# A minibinder on the Phe43 face of a MaoC-like protein

The binder covers a largely nonpolar surface of helices, strands and loops, with charged side chains along its rim. This surface belongs to the target, a MaoC-like domain-containing protein from Aspergillus. All structures and effects on binding here are computed, not measured.

Target: MTEGIFAIKAEKIKNHAAKAWAEVKPLADVLPRPRHGPLAPFFGTPECDTVLKMALDEYLQKPSTPEFRSHLRVSGHIAFPGVVATGQTTTILVPLQVIGEVNVGPVRIDLEHHYNILSLCDVEVSEGGKMVALVVSNIPAQ

Starting binder: MSLAEDFKDIFDFIEEFGPNHDPAYYKLYKFLEKVEKRNGKFSKKEYKKMLKLFIEFIKYIKEN

Predicted starting complex, target first:
Amino acid sequence: MTEGIFAIKAEKIKNHAAKAWAEVKPLADVLPRPRHGPLAPFFGTPECDTVLKMALDEYLQKPSTPEFRSHLRVSGHIAFPGVVATGQTTTILVPLQVIGEVNVGPVRIDLEHHYNILSLCDVEVSEGGKMVALVVSNIPAQ
Amino acid sequence: MSLAEDFKDIFDFIEEFGPNHDPAYYKLYKFLEKVEKRNGKFSKKEYKKMLKLFIEFIKYIKEN
Repeated sequence: MTEGIFAIKAEKIKNHAAKAWAEVKPLADVLPRPRHGPLAPFFGTPECDTVLKMALDEYLQKPSTPEFRSHLRVSGHIAFPGVVATGQTTTILVPLQVIGEVNVGPVRIDLEHHYNILSLCDVEVSEGGKMVALVVSNIPAQ
Repeated sequence: MSLAEDFKDIFDFIEEFGPNHDPAYYKLYKFLEKVEKRNGKFSKKEYKKMLKLFIEFIKYIKEN
């Protein structure tokens, strides 16, 4: 068991993530790597919001309220080769595309899972690799 | 909870490439600013327009 990183296999979330990828792909394919880091942001579609709410509610083991969600940060990122850290608070990461080797800490990321990351970790994208992901962060410790 | 609420990250991203009075930059920036001021949510038509404006901006980046 990897400390603080949980790979979650949830078929419904995976299927919705695939739909979200189809909508995001045109933007994700054209965005460049920023000059000063490996993360490029993007605007999601309503399907992206659906995926993130499902992953959040799965983590909480109950439906989240709109008030609870209003305190969270959601983001879409393209991760180019390099290393970036998650935050100190819980982060949920839902991959939409993974090319090459991408790791969160010691855990390899794939499209069969989404990831609950309970503490600060490095996300590393190997040379020649790329990840497109949806992220919910600033989740209070449960 | 909505990804459209991440306007600051997107503005920071496009400003990092900082155009020198390029129309593609100003079109994208003004459109995003309009959506942000209204309610920060894209309709289907607005999302397609945002995508088109991003592609035009990216062409500018590649040329400079």

The binder has 64 residues and three helices. Its N-terminus lies by target Leu52 and Val74, helix 1 crosses target Pro41 toward Pro32, and helix 3 covers target Leu27 and Leu31. All three helices meet target Phe43. Each candidate is made from the current lead, initially this starting design, and every mutation is in the binder.

## Helix 3 and its neighbours

Candidate 1 has tryptophan in place of Met50 and phenylalanine in place of Leu51. The modelled interface is essentially unchanged. Trp50 keeps target Phe43 and trades target Leu27 for Phe42, while Phe51 touches target Leu27 as leucine does. The added bulk on helix 3 brings no evident benefit and is not kept.

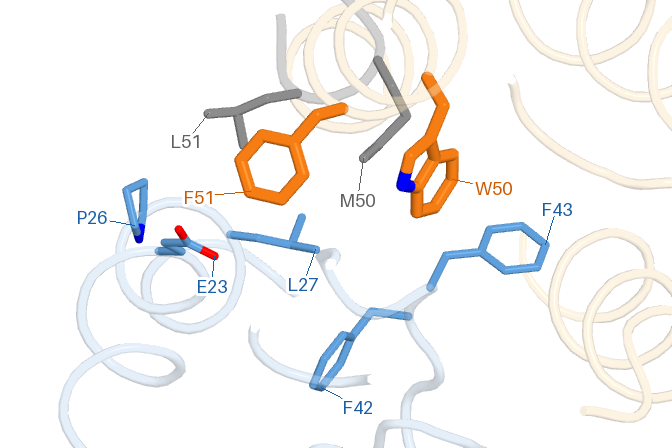
Tryptophan in place of Met50 and phenylalanine in place of Leu51 near target Leu27 and Phe43, with old side chains gray, new ones orange and target residues blue. Each close-up shows one of several predicted models, with close polar atoms joined by dashes; only those that persist from model to model count as bonds in the text.

Candidate 2 carries methionine in place of Phe42, phenylalanine in place of Tyr47 and leucine in place of Ile58. It underperforms in silico and is dropped. In the current lead, binder Phe42 rests on target Phe43, Tyr47 hydrogen bonds to that residue's backbone, and Ile58 covers target Val30 to Pro32. Losing the tyrosine hydroxyl may matter, but the candidate cannot be placed reliably, so the cause stays open.

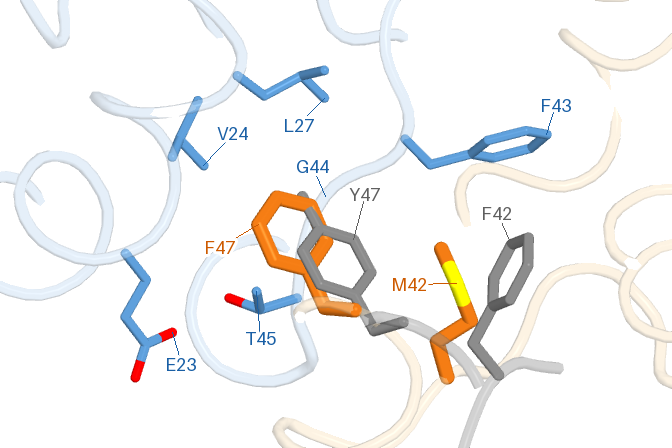
Phenylalanine in place of Tyr47 and methionine in place of binder Phe42, with target Leu27 and Phe43 to Thr45.

Candidate 3, with histidine in place of Met1 and leucine in place of Met50, comes out about level. Met1 nestles among target Leu52, Val74 and Val136, whereas His1 only grazes target Ser70 and Leu72. Leu50 merely brushes target Leu27 and Phe43. These thinner contacts do not explain the even result, and the current lead stands.

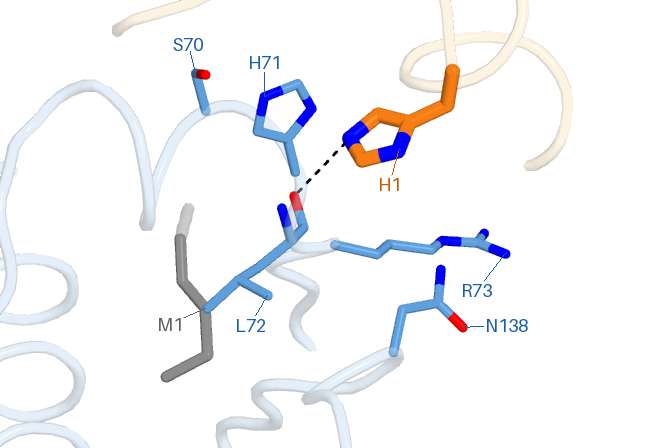
Histidine in place of Met1 near target Ser70 and Leu72, with the old binder overlaid on the new pose.

Candidate 4 puts leucine in place of Phe17 and tyrosine in place of Met50. The modelled interface improves. Leu17, on helix 1, preserves the contact with target Pro32. Tyr50 retains methionine's packing against target Leu27 and Phe43 and adds a hydrogen bond to the latter's backbone. A ring that both packs and bonds plausibly helps, though neither mutation is tested alone. Both carry forward.

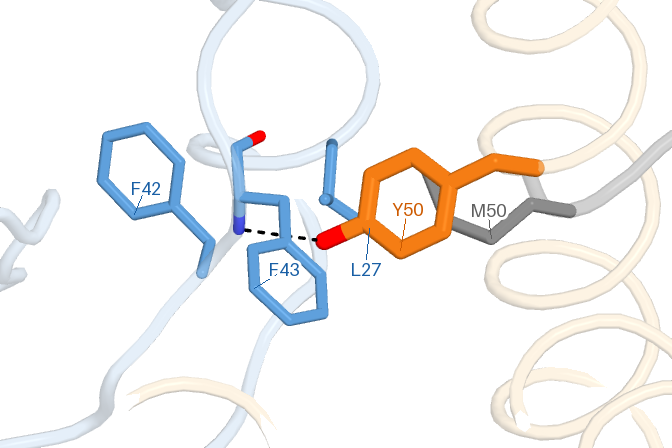
Tyrosine in place of Met50, beside target Leu27, Phe42 and Phe43.

## The N-terminus, helix 1 and the central loop

Candidate 5 has tryptophan in place of Leu3, valine in place of Ile10 and tyrosine in place of Phe13. It outperforms the current lead in silico and replaces it. Leu3 has by now no stable contact, while Trp3 spreads over target Phe43, Gly44, Val74 and Ser75 and hydrogen bonds to target Asp49. Val10 keeps target Pro41 and Phe43 but loses target Phe42. Tyr13 holds most of phenylalanine's packing and bonds to the backbone of target Pro32. Both new rings pair a broad surface with a polar group, which may account for the gain.

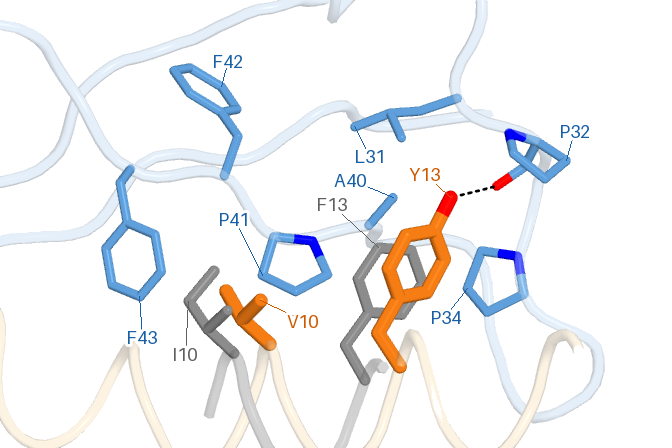
Tyrosine in place of Phe13 and valine in place of Ile10, among target Leu31, Pro32, Pro41 and Phe43.

Candidate 6 brings glutamate in place of Asp9, and the prediction hardly moves. Either acid lies against target Pro41 and forms a salt bridge with target Arg73. The longer one also hydrogen bonds to target His77, a gain perhaps offset by restraining a more flexible chain. Asp9 stays.

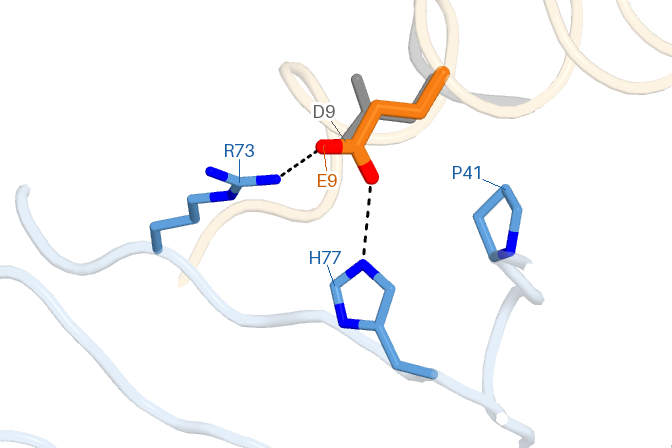
Glutamate in place of Asp9, with target Pro41, Arg73 and His77.

Candidate 7 carries lysine in place of Leu17 and arginine in place of Tyr50. The modelled interface deteriorates sharply, and neither is kept. The original residues cover target Pro32, Leu27 and Phe43, all nonpolar. Burying positive charges there is probably costly, although no dependable pose emerges to show it.

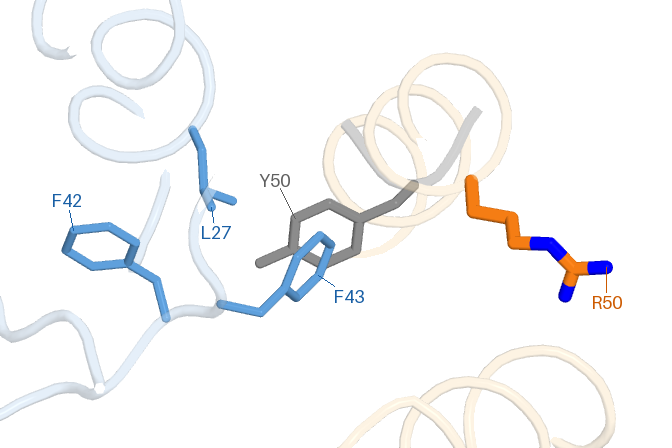
Arginine in place of Tyr50, with target Leu27, Phe42 and Phe43.

Candidate 8, with alanine in place of Asp6 and valine in place of Phe42, outperforms in silico and becomes the current lead. Ala6 keeps target Ser75 but leaves target Phe43, which the binder's loop still touches through Val42. Removing a charge beside that ring may be the benefit. Elsewhere Trp3 gains target Leu52, while the Asp9 salt bridge and Tyr50 hydrogen bond disappear, so neither bond seems indispensable.

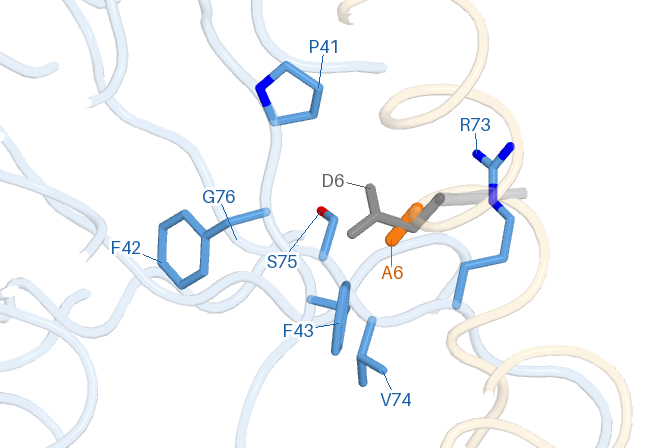
Alanine in place of Asp6, near target Phe43, Arg73 and Ser75.

Candidate 9 has alanine in place of Met1 and proline in place of Glu16. It underperforms in silico and is set aside. Ala1 retains target Val74 and a backbone hydrogen bond to target Arg69, but cannot reach target Leu52 or Val136. Pro16 gives up glutamate's contacts with target Arg35 and His36 and may distort helix 1. Since candidate 3 loses the Met1 packing without clear cost, proline is a reasonable suspect.

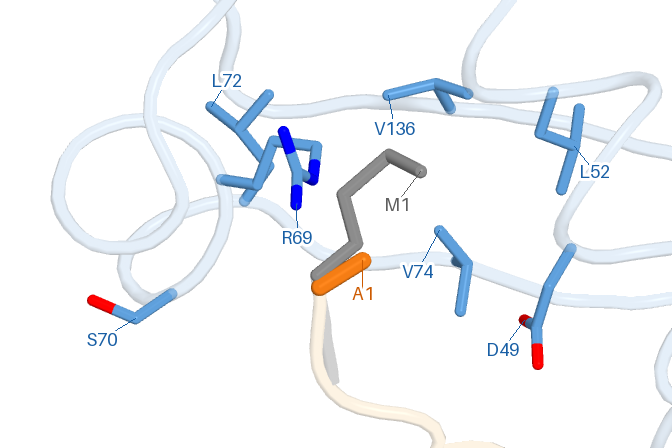
Alanine in place of Met1, among target Leu52, Arg69, Val74 and Val136.

## Around target Phe43 to Pro46

Candidate 10 puts isoleucine in place of Ser2, tryptophan in place of Gly18 and isoleucine in place of Tyr47. The modelled interface deteriorates, so the current lead holds. Ser2's backbone bonds to target Leu72 and Val74 give way to a contact with target Ser70. Loop position 18 finds no lasting partner either way. Ile47 touches target Thr45 and Pro46, losing tyrosine's packing on target Leu27, Phe43 and Gly44 along with its hydrogen bond. Either set of losses could be responsible.

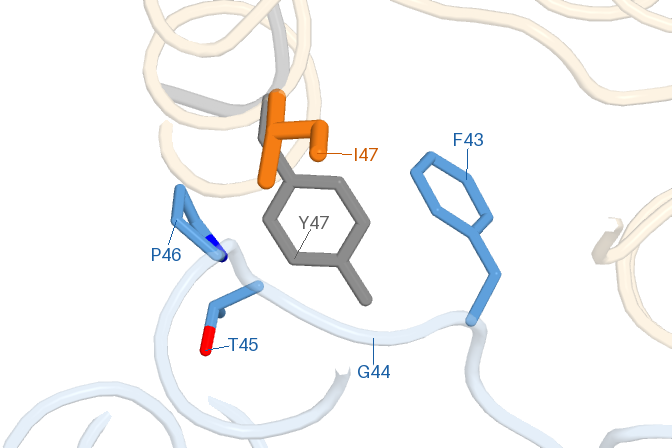
Isoleucine in place of Tyr47 along target Phe43 to Pro46, with the old binder overlaid on the new pose.

Candidate 11 combines isoleucine in place of Leu17, leucine in place of Tyr47 and methionine in place of Leu51. In silico it underperforms, and none is retained. Ile17 still meets target Pro32, but Leu47 reaches only target Thr45, and position 51 shifts from target Pro26 and Leu27 to Val24. Again a setback accompanies a side chain at 47 that cannot hydrogen bond, though again other mutations come with it.

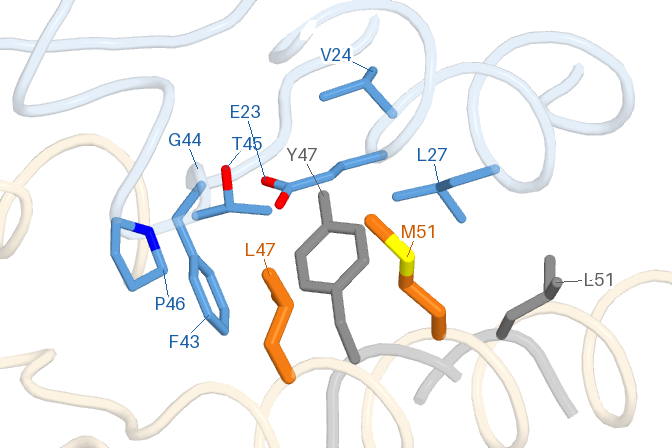
Leucine in place of Tyr47 and methionine in place of Leu51, with target Val24, Leu27, Phe43 and Thr45.

Candidate 12 has valine in place of Phe7. The modelled interface improves, and the mutation carries forward. Val7 still touches target Phe43 from helix 1, and binder Ala6 and Val35 now reach it too. The smaller side chain apparently lets helices 1 and 2 close around the target's ring.

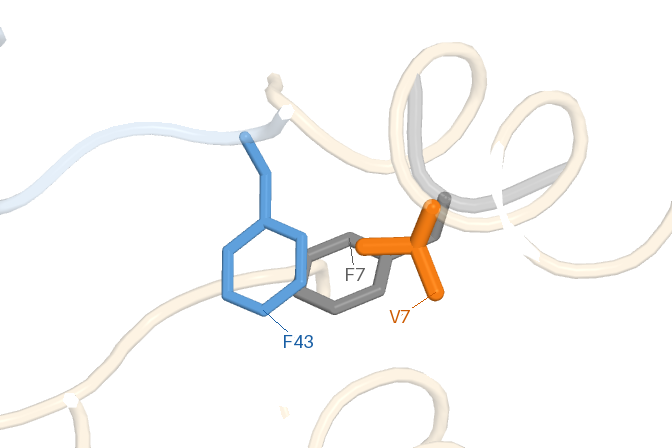
Valine in place of Phe7, against target Phe43.

Candidate 13, with aspartate in place of Glu5 and phenylalanine in place of Leu32, underperforms in silico and is dropped. Asp5 preserves the salt bridge to target Arg73 but no longer packs against it. Phe32, on helix 2, meets target Phe43 as leucine does, while binder Ile58 loses target Pro32. The shorter acid or crowding by the new ring could each contribute.

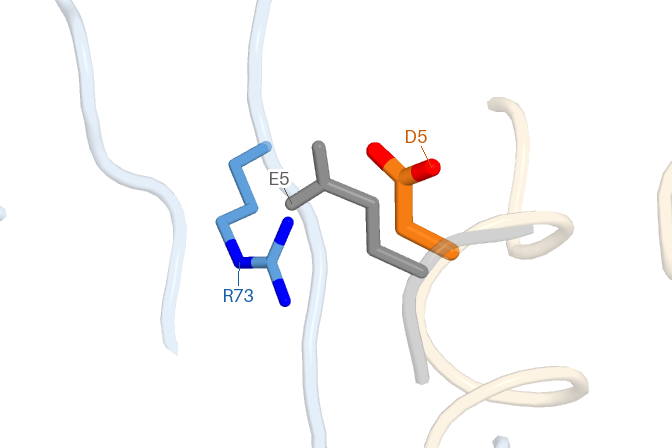
Aspartate in place of Glu5, beside target Arg73.

## The target's Leu27 helix and the binder's loops

Candidate 14 carries threonine in place of Ser43, methionine in place of Phe54 and lysine in place of Ile55. It outperforms in silico, and all three enter the current lead. Binder loop position 43 loses a faint contact with target Pro46. Met54 covers target Leu27 and Leu31 just as phenylalanine does, and Lys55 keeps target Val30 while adding target Pro26. Flexible chains may fit this helix better, with lysine packing through its hydrocarbon stem and leaving its charge in water.

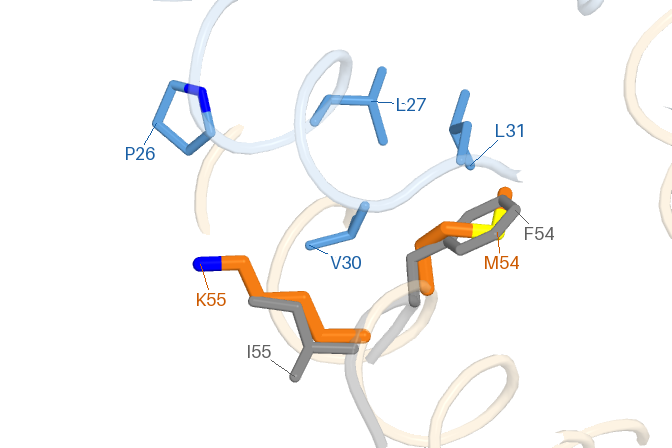
Methionine in place of Phe54 and lysine in place of Ile55, along target Pro26, Leu27, Val30 and Leu31.

Candidate 15 puts lysine in place of His21, with no appreciable computed effect. Neither side chain engages the target consistently from this loop, which fits the result. His21 remains.

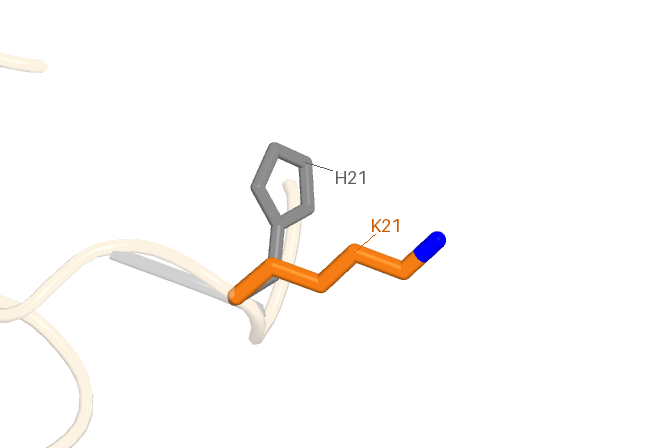
Lysine in place of His21, with no target residue near enough to draw.

Candidate 16 has histidine in place of Tyr47 and isoleucine in place of Leu51. The modelled interface improves, and both are kept. Like tyrosine, His47 lies along target Phe43 to Thr45 and hydrogen bonds to the backbone of target Phe43, a bond that phenylalanine, isoleucine and leucine side chains cannot make. Ile51 keeps target Pro26 and Leu27. The preserved contacts suggest why the mutations are tolerated but do not explain the gain.

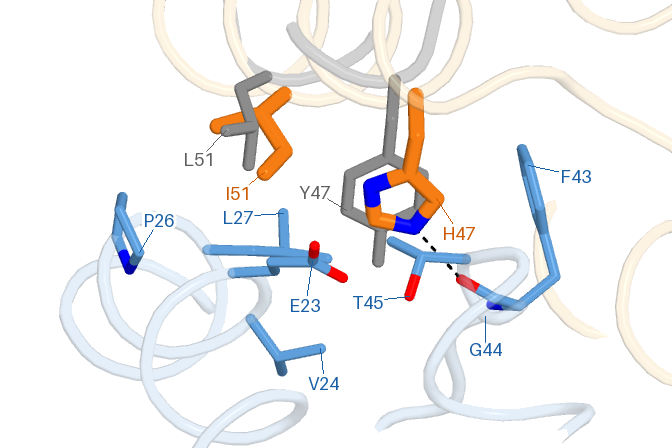
Histidine in place of Tyr47 and isoleucine in place of Leu51, with target Pro26, Leu27 and Phe43 to Thr45.

## The whole interface

Candidate 16 is the best design overall and outperforms the start by a wide margin in silico, with a confidently predicted interface.

Final binder: MSWAEAVKDVFDYIEELGPNHDPAYYKLYKFLEKVEKRNGKVTKKEHKKYIKLMKEFIKYIKEN

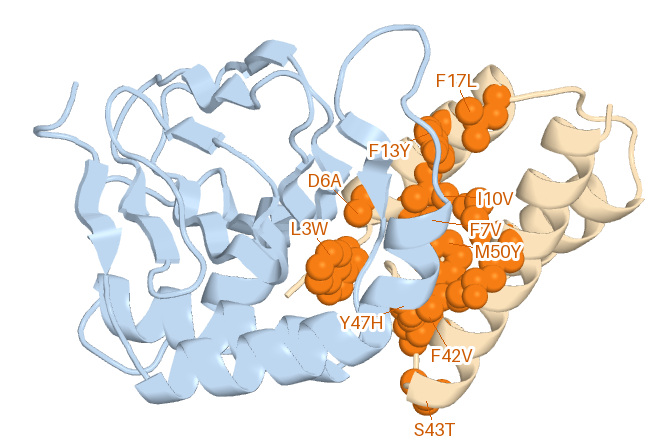
The final complex, with the target pale blue, the binder pale orange and side chains that differ from the start as orange spheres.

The predictions favor a snug nonpolar socket around target Phe43, lined by small or medium side chains at binder positions 6, 7, 32, 35 and 42. Of these, only valine at 7 shows its benefit in isolation. Beside the socket they favor rings with a hydrogen-bonding group: tryptophan at 3 toward target Asp49, histidine or tyrosine at 47 toward the backbone of target Phe43, and tyrosine at 50.

Farther out, the favored binder lays Val10, Tyr13 and Leu17 over the patch bearing target Pro41 and Pro32, and Ile51, Met54 and the stem of Lys55 along the target's Leu27 helix. It keeps Met1 by target Leu52, though histidine appears tolerated, with acids at 5 and 9 facing target Arg73 and Glu16 by target Arg35.

The changes to avoid are less certain, because each comes with other mutations. The predictions disfavor positive charges at 17 and 50 together, a purely nonpolar side chain at 47, proline at 16 paired with alanine at 1, and a bulky ring at 32 paired with a shorter acid at 5.